Biochemist: The target is a DksA C4-type domain-containing protein from Caballeronia, possibly just one domain of it, and the binder is a nanobody.

Target sequence: MKPAYEEFLIGAYPTIYHALKPRLPDGERFECGDGWYGIVEELSAELEVIARAGGRNRFNVLQVKEKLAALRVYFDRPAPQKAIALVDAAIDRSRVTCELCGAPGELSRYREGWLKTLCGKCATEARTQAKARSPSKAGL

Starting nanobody: QVQLVESGGGLVQAGGSLRLSCAASGFDSEPSLMAWYRQAPGKEREWVAAILIDLNRIKYADSVKGRFTISRDNAKNTVYLQMNSLKPEDTAVYYCYVAPGNGYWGQGTQVTVSA

Predicted starting complex, target first:
């Protein structure tokens, strides 16, 4: 996500995100597109409440990313069943939400071996950009 | 060049009010985030309040909720923090943070609340 979204999420939900680090120097802390911001924020608000109530058994988030066209959220330890259920619901929402813009989306193949959940507009634009990167394979 | 100019700090008695301002200039694009942080002596910098501009989201730290109000002037790229019902524990250096992409920090303005 863009830095502004990441800073807001970490600032607003500090209990669950205090240990969230980029995997690479200068890398993203939320390794997914901006279109899932609403899904992630709603999930974050609910998880923050659960984690604050946990006291000495509180969990935190170690990783947030896209994998195989869906959201993934990983904890540092086993989380309460309520938190797991909320993550599962957020994953289900991500499968029907465009990762890039947040509009309704579906599973799309935008280049060989790459899957994303995209709306029609974002899928078309992604395919156009993939063809431009491979001019020797320009299809007429 | 990016510039952040903070103002409005000072000394005030407990129960008083201050209004902080941060004028941001020199960005190539509209800011996405405007926020206030504070740092008391010997403590880590803490998040106080933020506006996520493009999504119109405002949030406050629990310690200031109901007493502080963050706002902005779109035309001037200026963010404000209205601080009411001030307490001695609000004593800190207050920093403006503004992000179009990468974030920029102001130099800080001192707020001192006396008993």
């Amino acid at each position: 996500m863009k830095p502004a979204y990441e800073e807001f999420l970490i600032g607003a939900y500090p209990t669950i995100y205090h240990a969230l680090k980029p995997r690479l120097p200068d890398g993203e802390r939320f390794e997914c597109g901006d279109g899932w911001y609403g899904i992630v924020e709603e999930l974050s608000a609910e998880l923050e409440v659960i984690a604050r109530a946990g006291g000495r058994n509180r969990f935190n988030v170690l990783q947030v990313k896209e994998k195989l066209a869906a959201l993934r959220v990983y904890f540092d330890r086993p989380a309460p069943q309520k938190a797991i259920a909320l993550v599962d619901a957020a994953i289900d929402r991500s499968r029907v939400t465009c990762e890039l813009c947040g509009a309704p989306g579906e599973l799309s193949r935008y280049r060989e071996g790459w899957l994303k959940t995209l709306c029609g507009k974002c899928a078309t634009e992604a395919r156009t950009q993939a063809k431009a990167r491979s001019p020797s394979k320009a299809g007429l | 060049q990016v510039q952040l100019v903070e103002s409005g700090g000072g000394l005030v008695q407990a129960g008083g009010s201050l209004r902080l301002s941060c004028a941001a200039s020199g960005f190539d694009s509209e800011p996405s985030l405007m926020a206030w942080y504070r740092q008391a002596p010997g403590k880590e910098r803490e998040w106080v309040a933020a506006i996520l501009i493009d999504l119109n989201r405002i949030k406050y730290a629990d310690s200031v909720k109901g007493r502080f109000t963050i706002s902005r002037d779109n035309a001037k790229n200026t963010v404000y923090l209205q601080m009411n019902s001030l307490k001695p524990e609000d004593t800190a250096v207050y920093y403006c943070y503004v992000a179009p992409g990468n974030g920029y920090w102001g130099q800080g303005t001192q707020v001192t609340v006396s008993a």

Where do they meet?

Structural biologist: At a mostly helical site, formed by the target's N-terminal stretch from K2 to Y13 together with its Y37, E41 and R52. Numbering runs sequentially along each chain, without an antibody scheme. Every structure and binding outcome here is a computed prediction, and none comes from an assay.

Biochemist: Each candidate is compared with the baseline, the best design so far. What does L52G do to the starting nanobody?

Structural biologist: It is predicted to weaken binding greatly. L52, in CDR2, nestles against the target's A4, Y5, F8 and Y37. Glycine removes that whole hydrophobic side chain, probably leaving a hollow among the aromatic rings, and the nanobody can no longer be placed reliably.

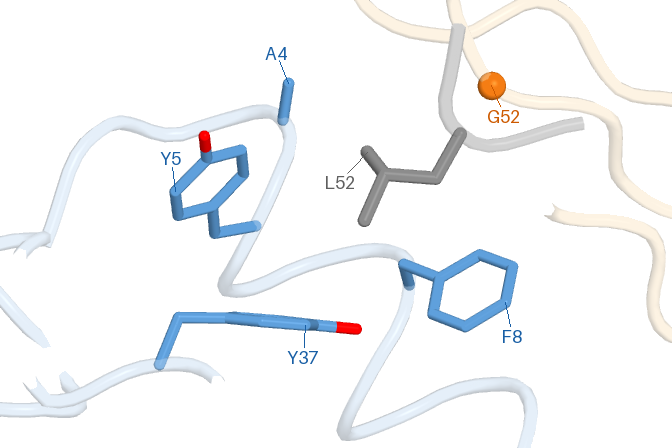
L52G laid onto the earlier pose, with the old side chain gray, the new residue orange, and target A4, Y5, F8 and Y37 blue. Throughout, dashed lines are the polar contacts of just the one model drawn; the discussion ignores those that don't recur across predictions.

Biochemist: And R57N, also in CDR2?

Structural biologist: The modelled interface deteriorates sharply. R57 lies against the target's F8 and E41 and forms a salt bridge with the latter. Asparagine is shorter and neutral, so it presumably cannot do both jobs, though the candidate yields no trustworthy arrangement to inspect.

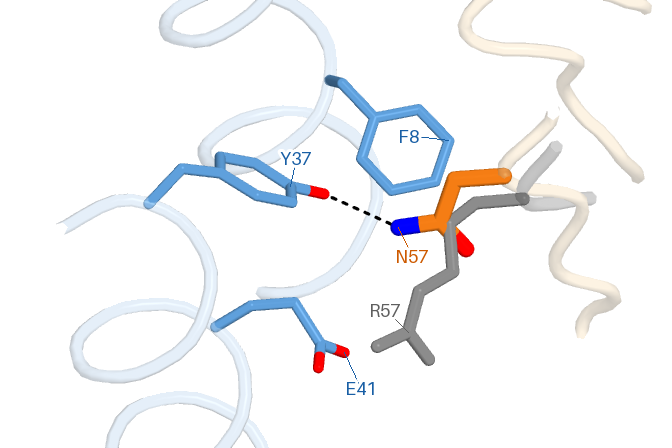
R57N beside target F8, Y37 and E41.

Biochemist: What about S32G/L55I?

Structural biologist: Predicted binding is essentially unchanged, so the baseline stays. In CDR1, S32 only grazes the target's K2 and A4, and glycine still grazes A4. In CDR2, isoleucine keeps leucine's contact with target Y37 but gives up Y5, apparently at little net cost.

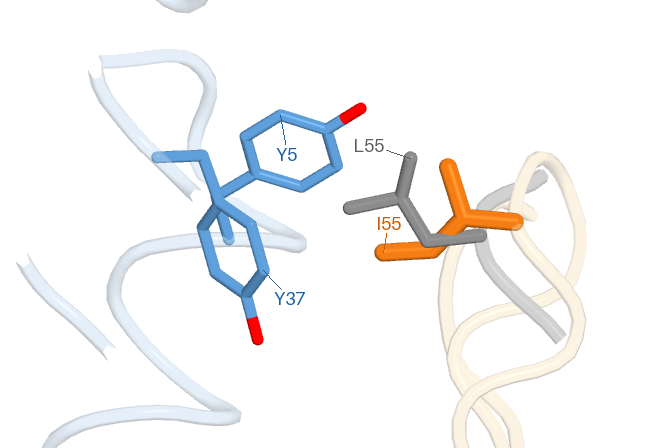
L55I beside target Y5 and Y37.

Biochemist: How does R57Y/N102F fare?

Structural biologist: This candidate is expected to be a much weaker binder, with no dependable placement. Tyrosine cannot replace the salt bridge to target E41, while N102, in CDR3, has no persistent contact to lose. That makes the loss of arginine the likelier cause, but the substitutions are not separated.

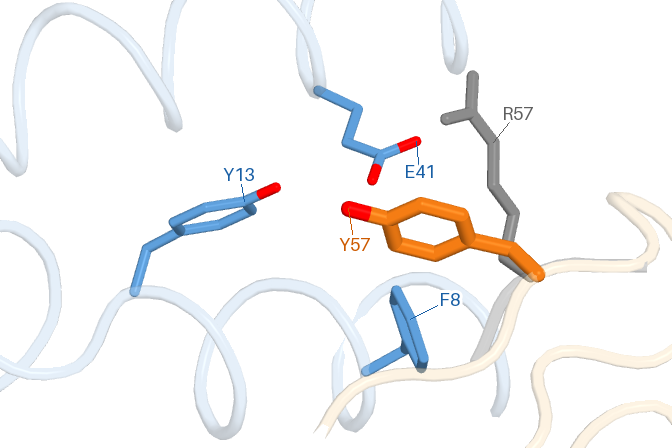
R57Y laid onto the earlier pose, with target F8, Y13 and E41.

Biochemist: What happens with A50Y?

Structural biologist: It is predicted to destabilize the complex severely. The methyl group of A50, in CDR2, sits directly against target F8. No convincing bound structure emerges with tyrosine, whose ring probably needs more room than that spot offers.

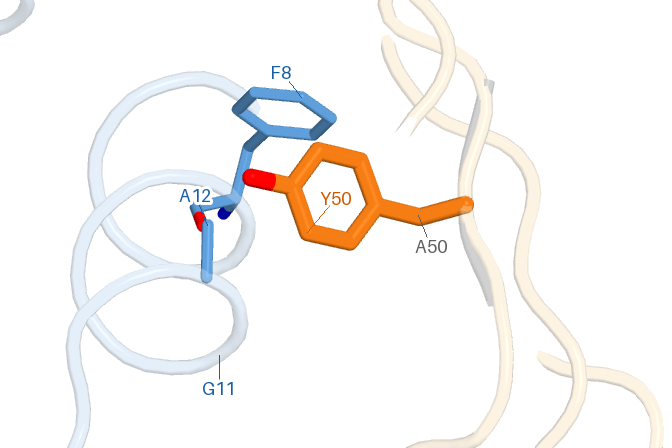
A50Y laid onto the earlier pose, with target F8, G11 and A12.

Biochemist: And A99L, in CDR3?

Structural biologist: The modelled interaction gets stronger, and A99L enters the baseline. Alanine only brushes target A4, whereas leucine rests against both P3 and A4, plausibly burying more nonpolar surface at the start of the helix. Elsewhere, the nanobody's own Y37 gains a hydrogen bond to target E7, and its K59 loses contact with target Y13.

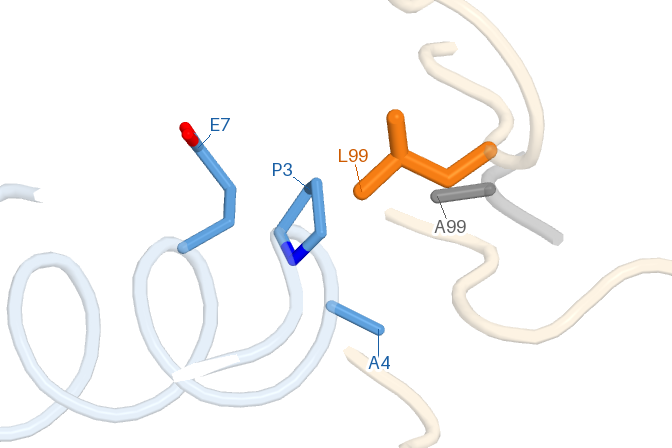
A99L beside target P3, A4 and E7.

Biochemist: What does L55I/P100A do on that background?

Structural biologist: The pair is predicted to strengthen binding, and both substitutions carry forward. I55 again keeps target Y37 and lets go of Y5, while position 100, in CDR3, has no lasting contact before or after. The hydrogen bond to target E7 passes from the nanobody's Y37 to its Y97, and R57 and K59 gain packing against target E41 and Y13, respectively. Removing proline may let CDR3 settle differently, but neither substitution can take the credit alone.

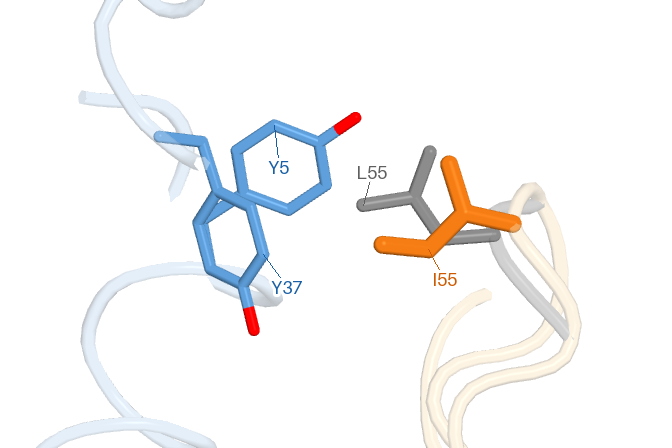
L55I with target Y5 and Y37.

Biochemist: What about D54P/L99F?

Structural biologist: The modelled interaction is about as strong as before, and neither is kept. In CDR2, proline still touches target Y5 but loses aspartate's hydrogen bond to it and its salt bridge with K2. Phenylalanine covers target P3, A4 and E7, just as L99 now does. A gain at one position could mask a loss at the other, but the contacts do not settle that.

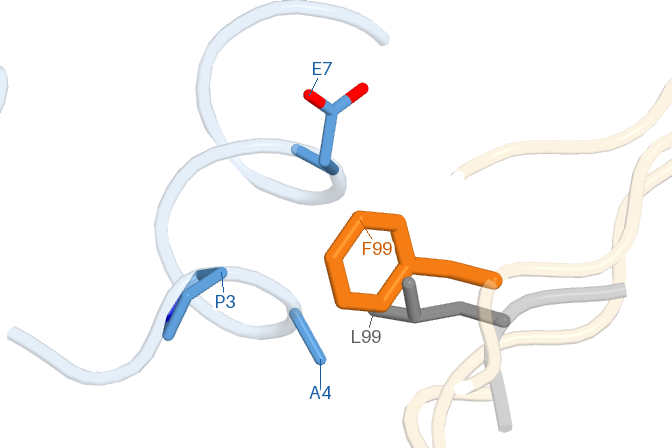
L99F beside target P3, A4 and E7.

Biochemist: And S32G by itself?

Structural biologist: It makes no appreciable difference to predicted binding, so serine stays. Either residue merely skims target A4, which suggests that the serine hydroxyl contributes little.

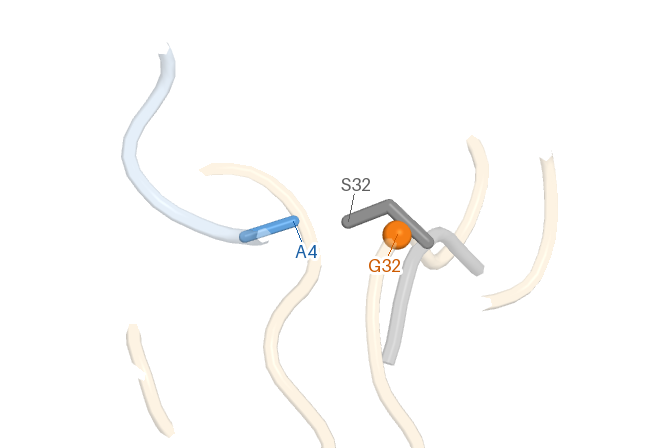
S32G beside target A4.

Biochemist: How does R57P/Y97T compare with the baseline?

Structural biologist: The modelled interaction gets far weaker, and the binding position becomes uncertain. Proline lacks arginine's reach and charge for target F8 and E41, and may distort the backbone. Threonine is probably too short to reproduce the packing and hydrogen bond that Y97, in CDR3, makes with target E7. Either loss could matter.

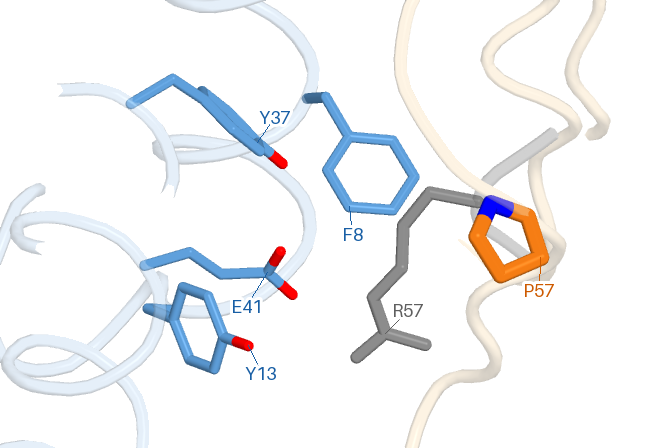
R57P laid onto the earlier pose, with target F8, Y13, Y37 and E41.

Biochemist: What does K59M do?

Structural biologist: It is predicted to destabilize the complex greatly. K59, in CDR2, lies along the target's F8, A12 and Y13. Methionine is similar in size, yet gives no reliable docked structure. Lysine's charged tip may matter, although it forms no salt bridge in the baseline, so the contacts leave this result unexplained.

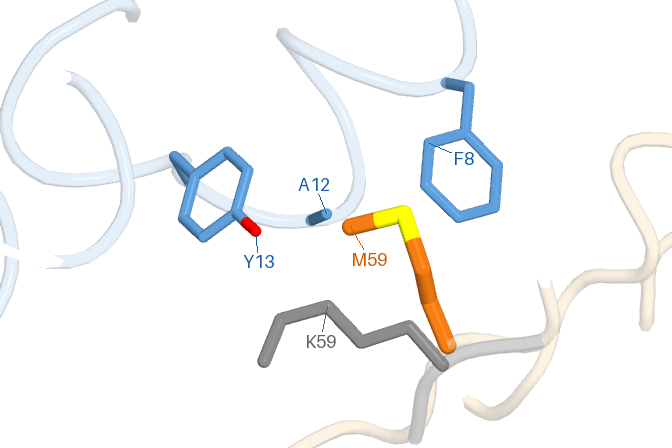
K59M laid onto the earlier pose, with target F8, A12 and Y13.

Biochemist: And L52I?

Structural biologist: The modelled interface deteriorates badly. Where leucine touches target A4, Y5, F8 and Y37, isoleucine holds no consistent contact. The nanobody's D54, R57 and L99 also lose their packing against target Y5, E41 and E7, respectively. Isoleucine is just as hydrophobic but branches closer to the backbone. Taken with L52G, this suggests that the site needs leucine's shape as well as its bulk.

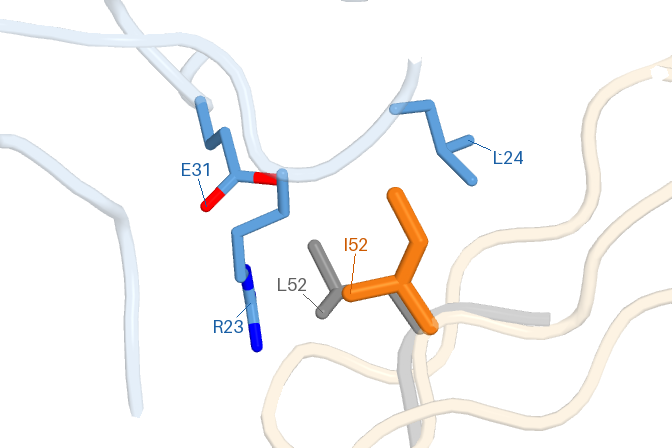
L52I, with the old binder laid onto the new pose and target R23, L24 and E31 drawn.

Biochemist: What about D54M?

Structural biologist: That candidate is expected to be a far weaker binder. Methionine cannot supply aspartate's salt bridge to target K2 and is a poor hydrogen-bond partner for Y5, and the model finds no secure placement. Those losses cannot be the whole explanation, because D54P/L99F also gives up both bonds and holds level. Proline's effect on the loop, or the accompanying phenylalanine, may compensate there.

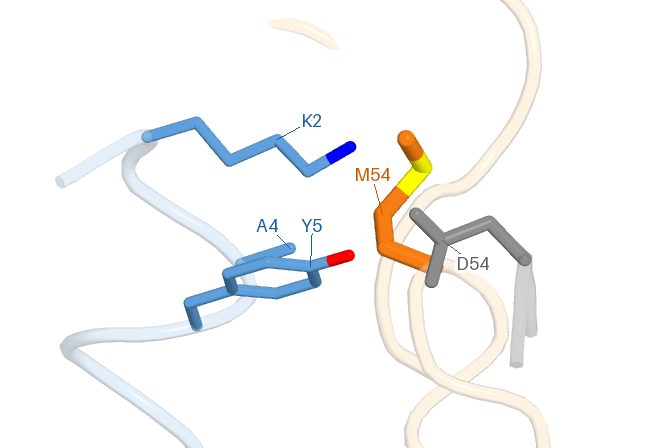
D54M laid onto the earlier pose, with target K2, A4 and Y5.

Biochemist: How does S32E/D54E come out?

Structural biologist: The modelled interface neither improves nor deteriorates noticeably, and the baseline stands. E32 remains at the fringe of target A4. E54 retains the salt bridge to target K2 and the hydrogen bond to Y5, though it no longer packs against that ring. Keeping the carboxylate seems to make the extra length tolerable.

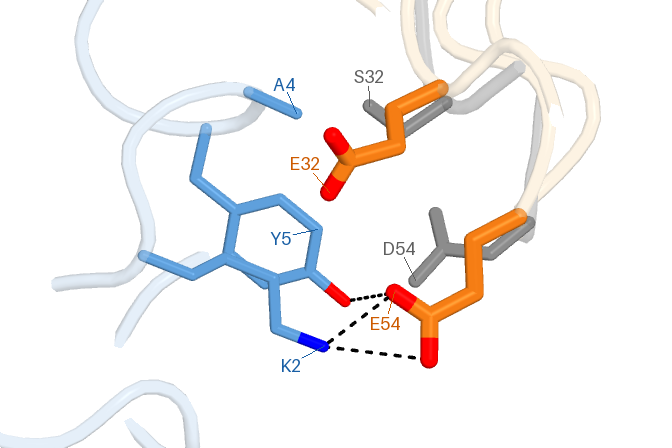
D54E and S32E beside target K2, A4 and Y5.

Biochemist: And A50V/R57G?

Structural biologist: Together they are predicted to weaken binding drastically, leaving no credible bound arrangement. Both original residues touch target F8. Valine may crowd that ring, while glycine withdraws arginine's packing and its salt bridge to E41. Their shares of the damage cannot be told apart.

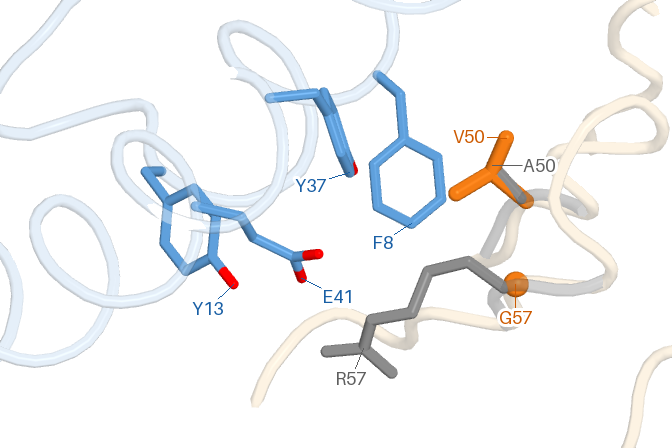
R57G and A50V laid onto the earlier pose, with target F8, Y13, Y37 and E41.

Biochemist: What happens with R57N/Y97W?

Structural biologist: The modelled interaction gets weaker. N57 still touches target F8 and hydrogen-bonds to target Y37, but loses E41. The nanobody's K59 takes over that salt bridge and leaves target Y13. W97 lies against target E7 without tyrosine's hydrogen bond, and L99 loses its E7 contact. The replacement salt bridge may explain why the drop is milder than for R57N alone, although the baseline differs too.

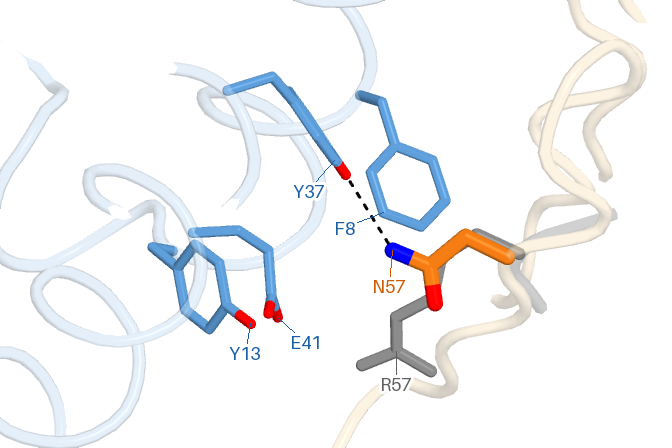
R57N beside target F8, Y13, Y37 and E41.

Biochemist: And I58W/K59W, both in CDR2?

Structural biologist: They are predicted to destabilize the complex severely. Position 58 has only a glancing contact with target F8 either way. W59 keeps target F8 and A12 and adds a hydrogen bond to the A12 backbone, but loses Y13, while framework W47 gains contact with F8. These contacts hardly account for so large a drop, though K59M also points to a need for lysine.

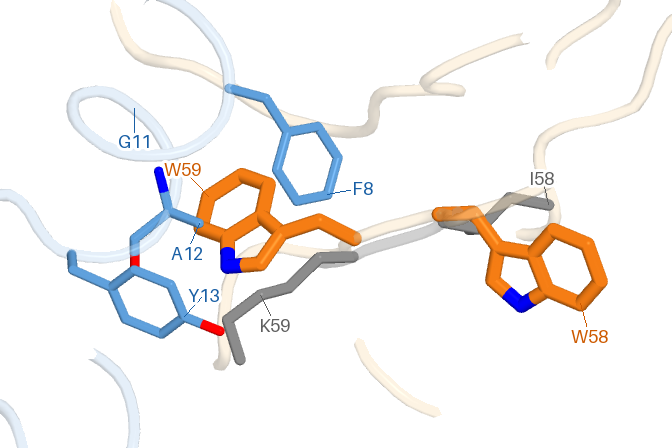
K59W and I58W beside target F8, G11, A12 and Y13.

Biochemist: Which design comes out best overall?

Structural biologist: The one carrying L55I/A99L/P100A. It is expected to be a much stronger binder than the starting nanobody, and its interface is predicted with confidence.

Its sequence is: QVQLVESGGGLVQAGGSLRLSCAASGFDSEPSLMAWYRQAPGKEREWVAAILIDINRIKYADSVKGRFTISRDNAKNTVYLQMNSLKPEDTAVYYCYVLAGNGYWGQGTQVTVSA

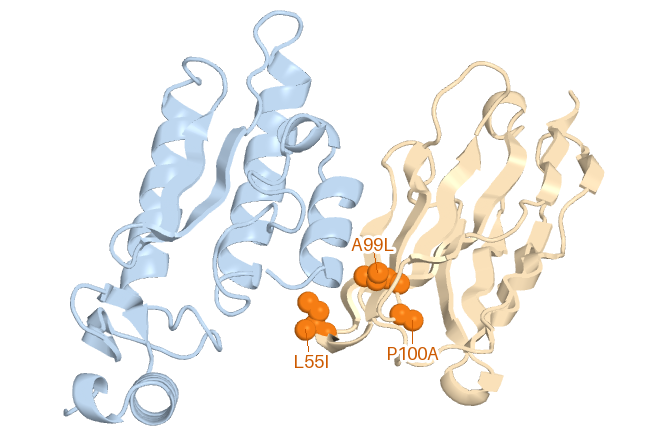
The whole final complex, with the target pale blue, the nanobody pale orange and the side chains of L55I/A99L/P100A as orange spheres.

Biochemist: So what does this target want from a binder?

Structural biologist: The predictions favor a close fit around target F8, supplied by the nanobody's L33, A50, L52, R57 and K59. That means a small side chain at 50, leucine at 52, arginine at 57 to reach target E41 as well, and lysine at 59. From the framework, W47 covers target G11 and A12 and D62 pairs with target R52, though neither they nor L33 are varied.

Around that core, the predictions favor an acidic residue at 54 for target K2 and Y5, an aliphatic one at 55 for target Y37, and tyrosine at 97 for target E7. Position 99 does better with a larger hydrophobic side chain over target P3 and A4, and alanine at 100 is favored in combination with I55. Position 32 accepts glycine or glutamate without evident gain.

They argue against adding bulk at 50, trimming or rebranching L52, putting methionine at 54, and replacing R57 or K59. Near target F8, even a substitution that looks conservative can cost much of the predicted binding.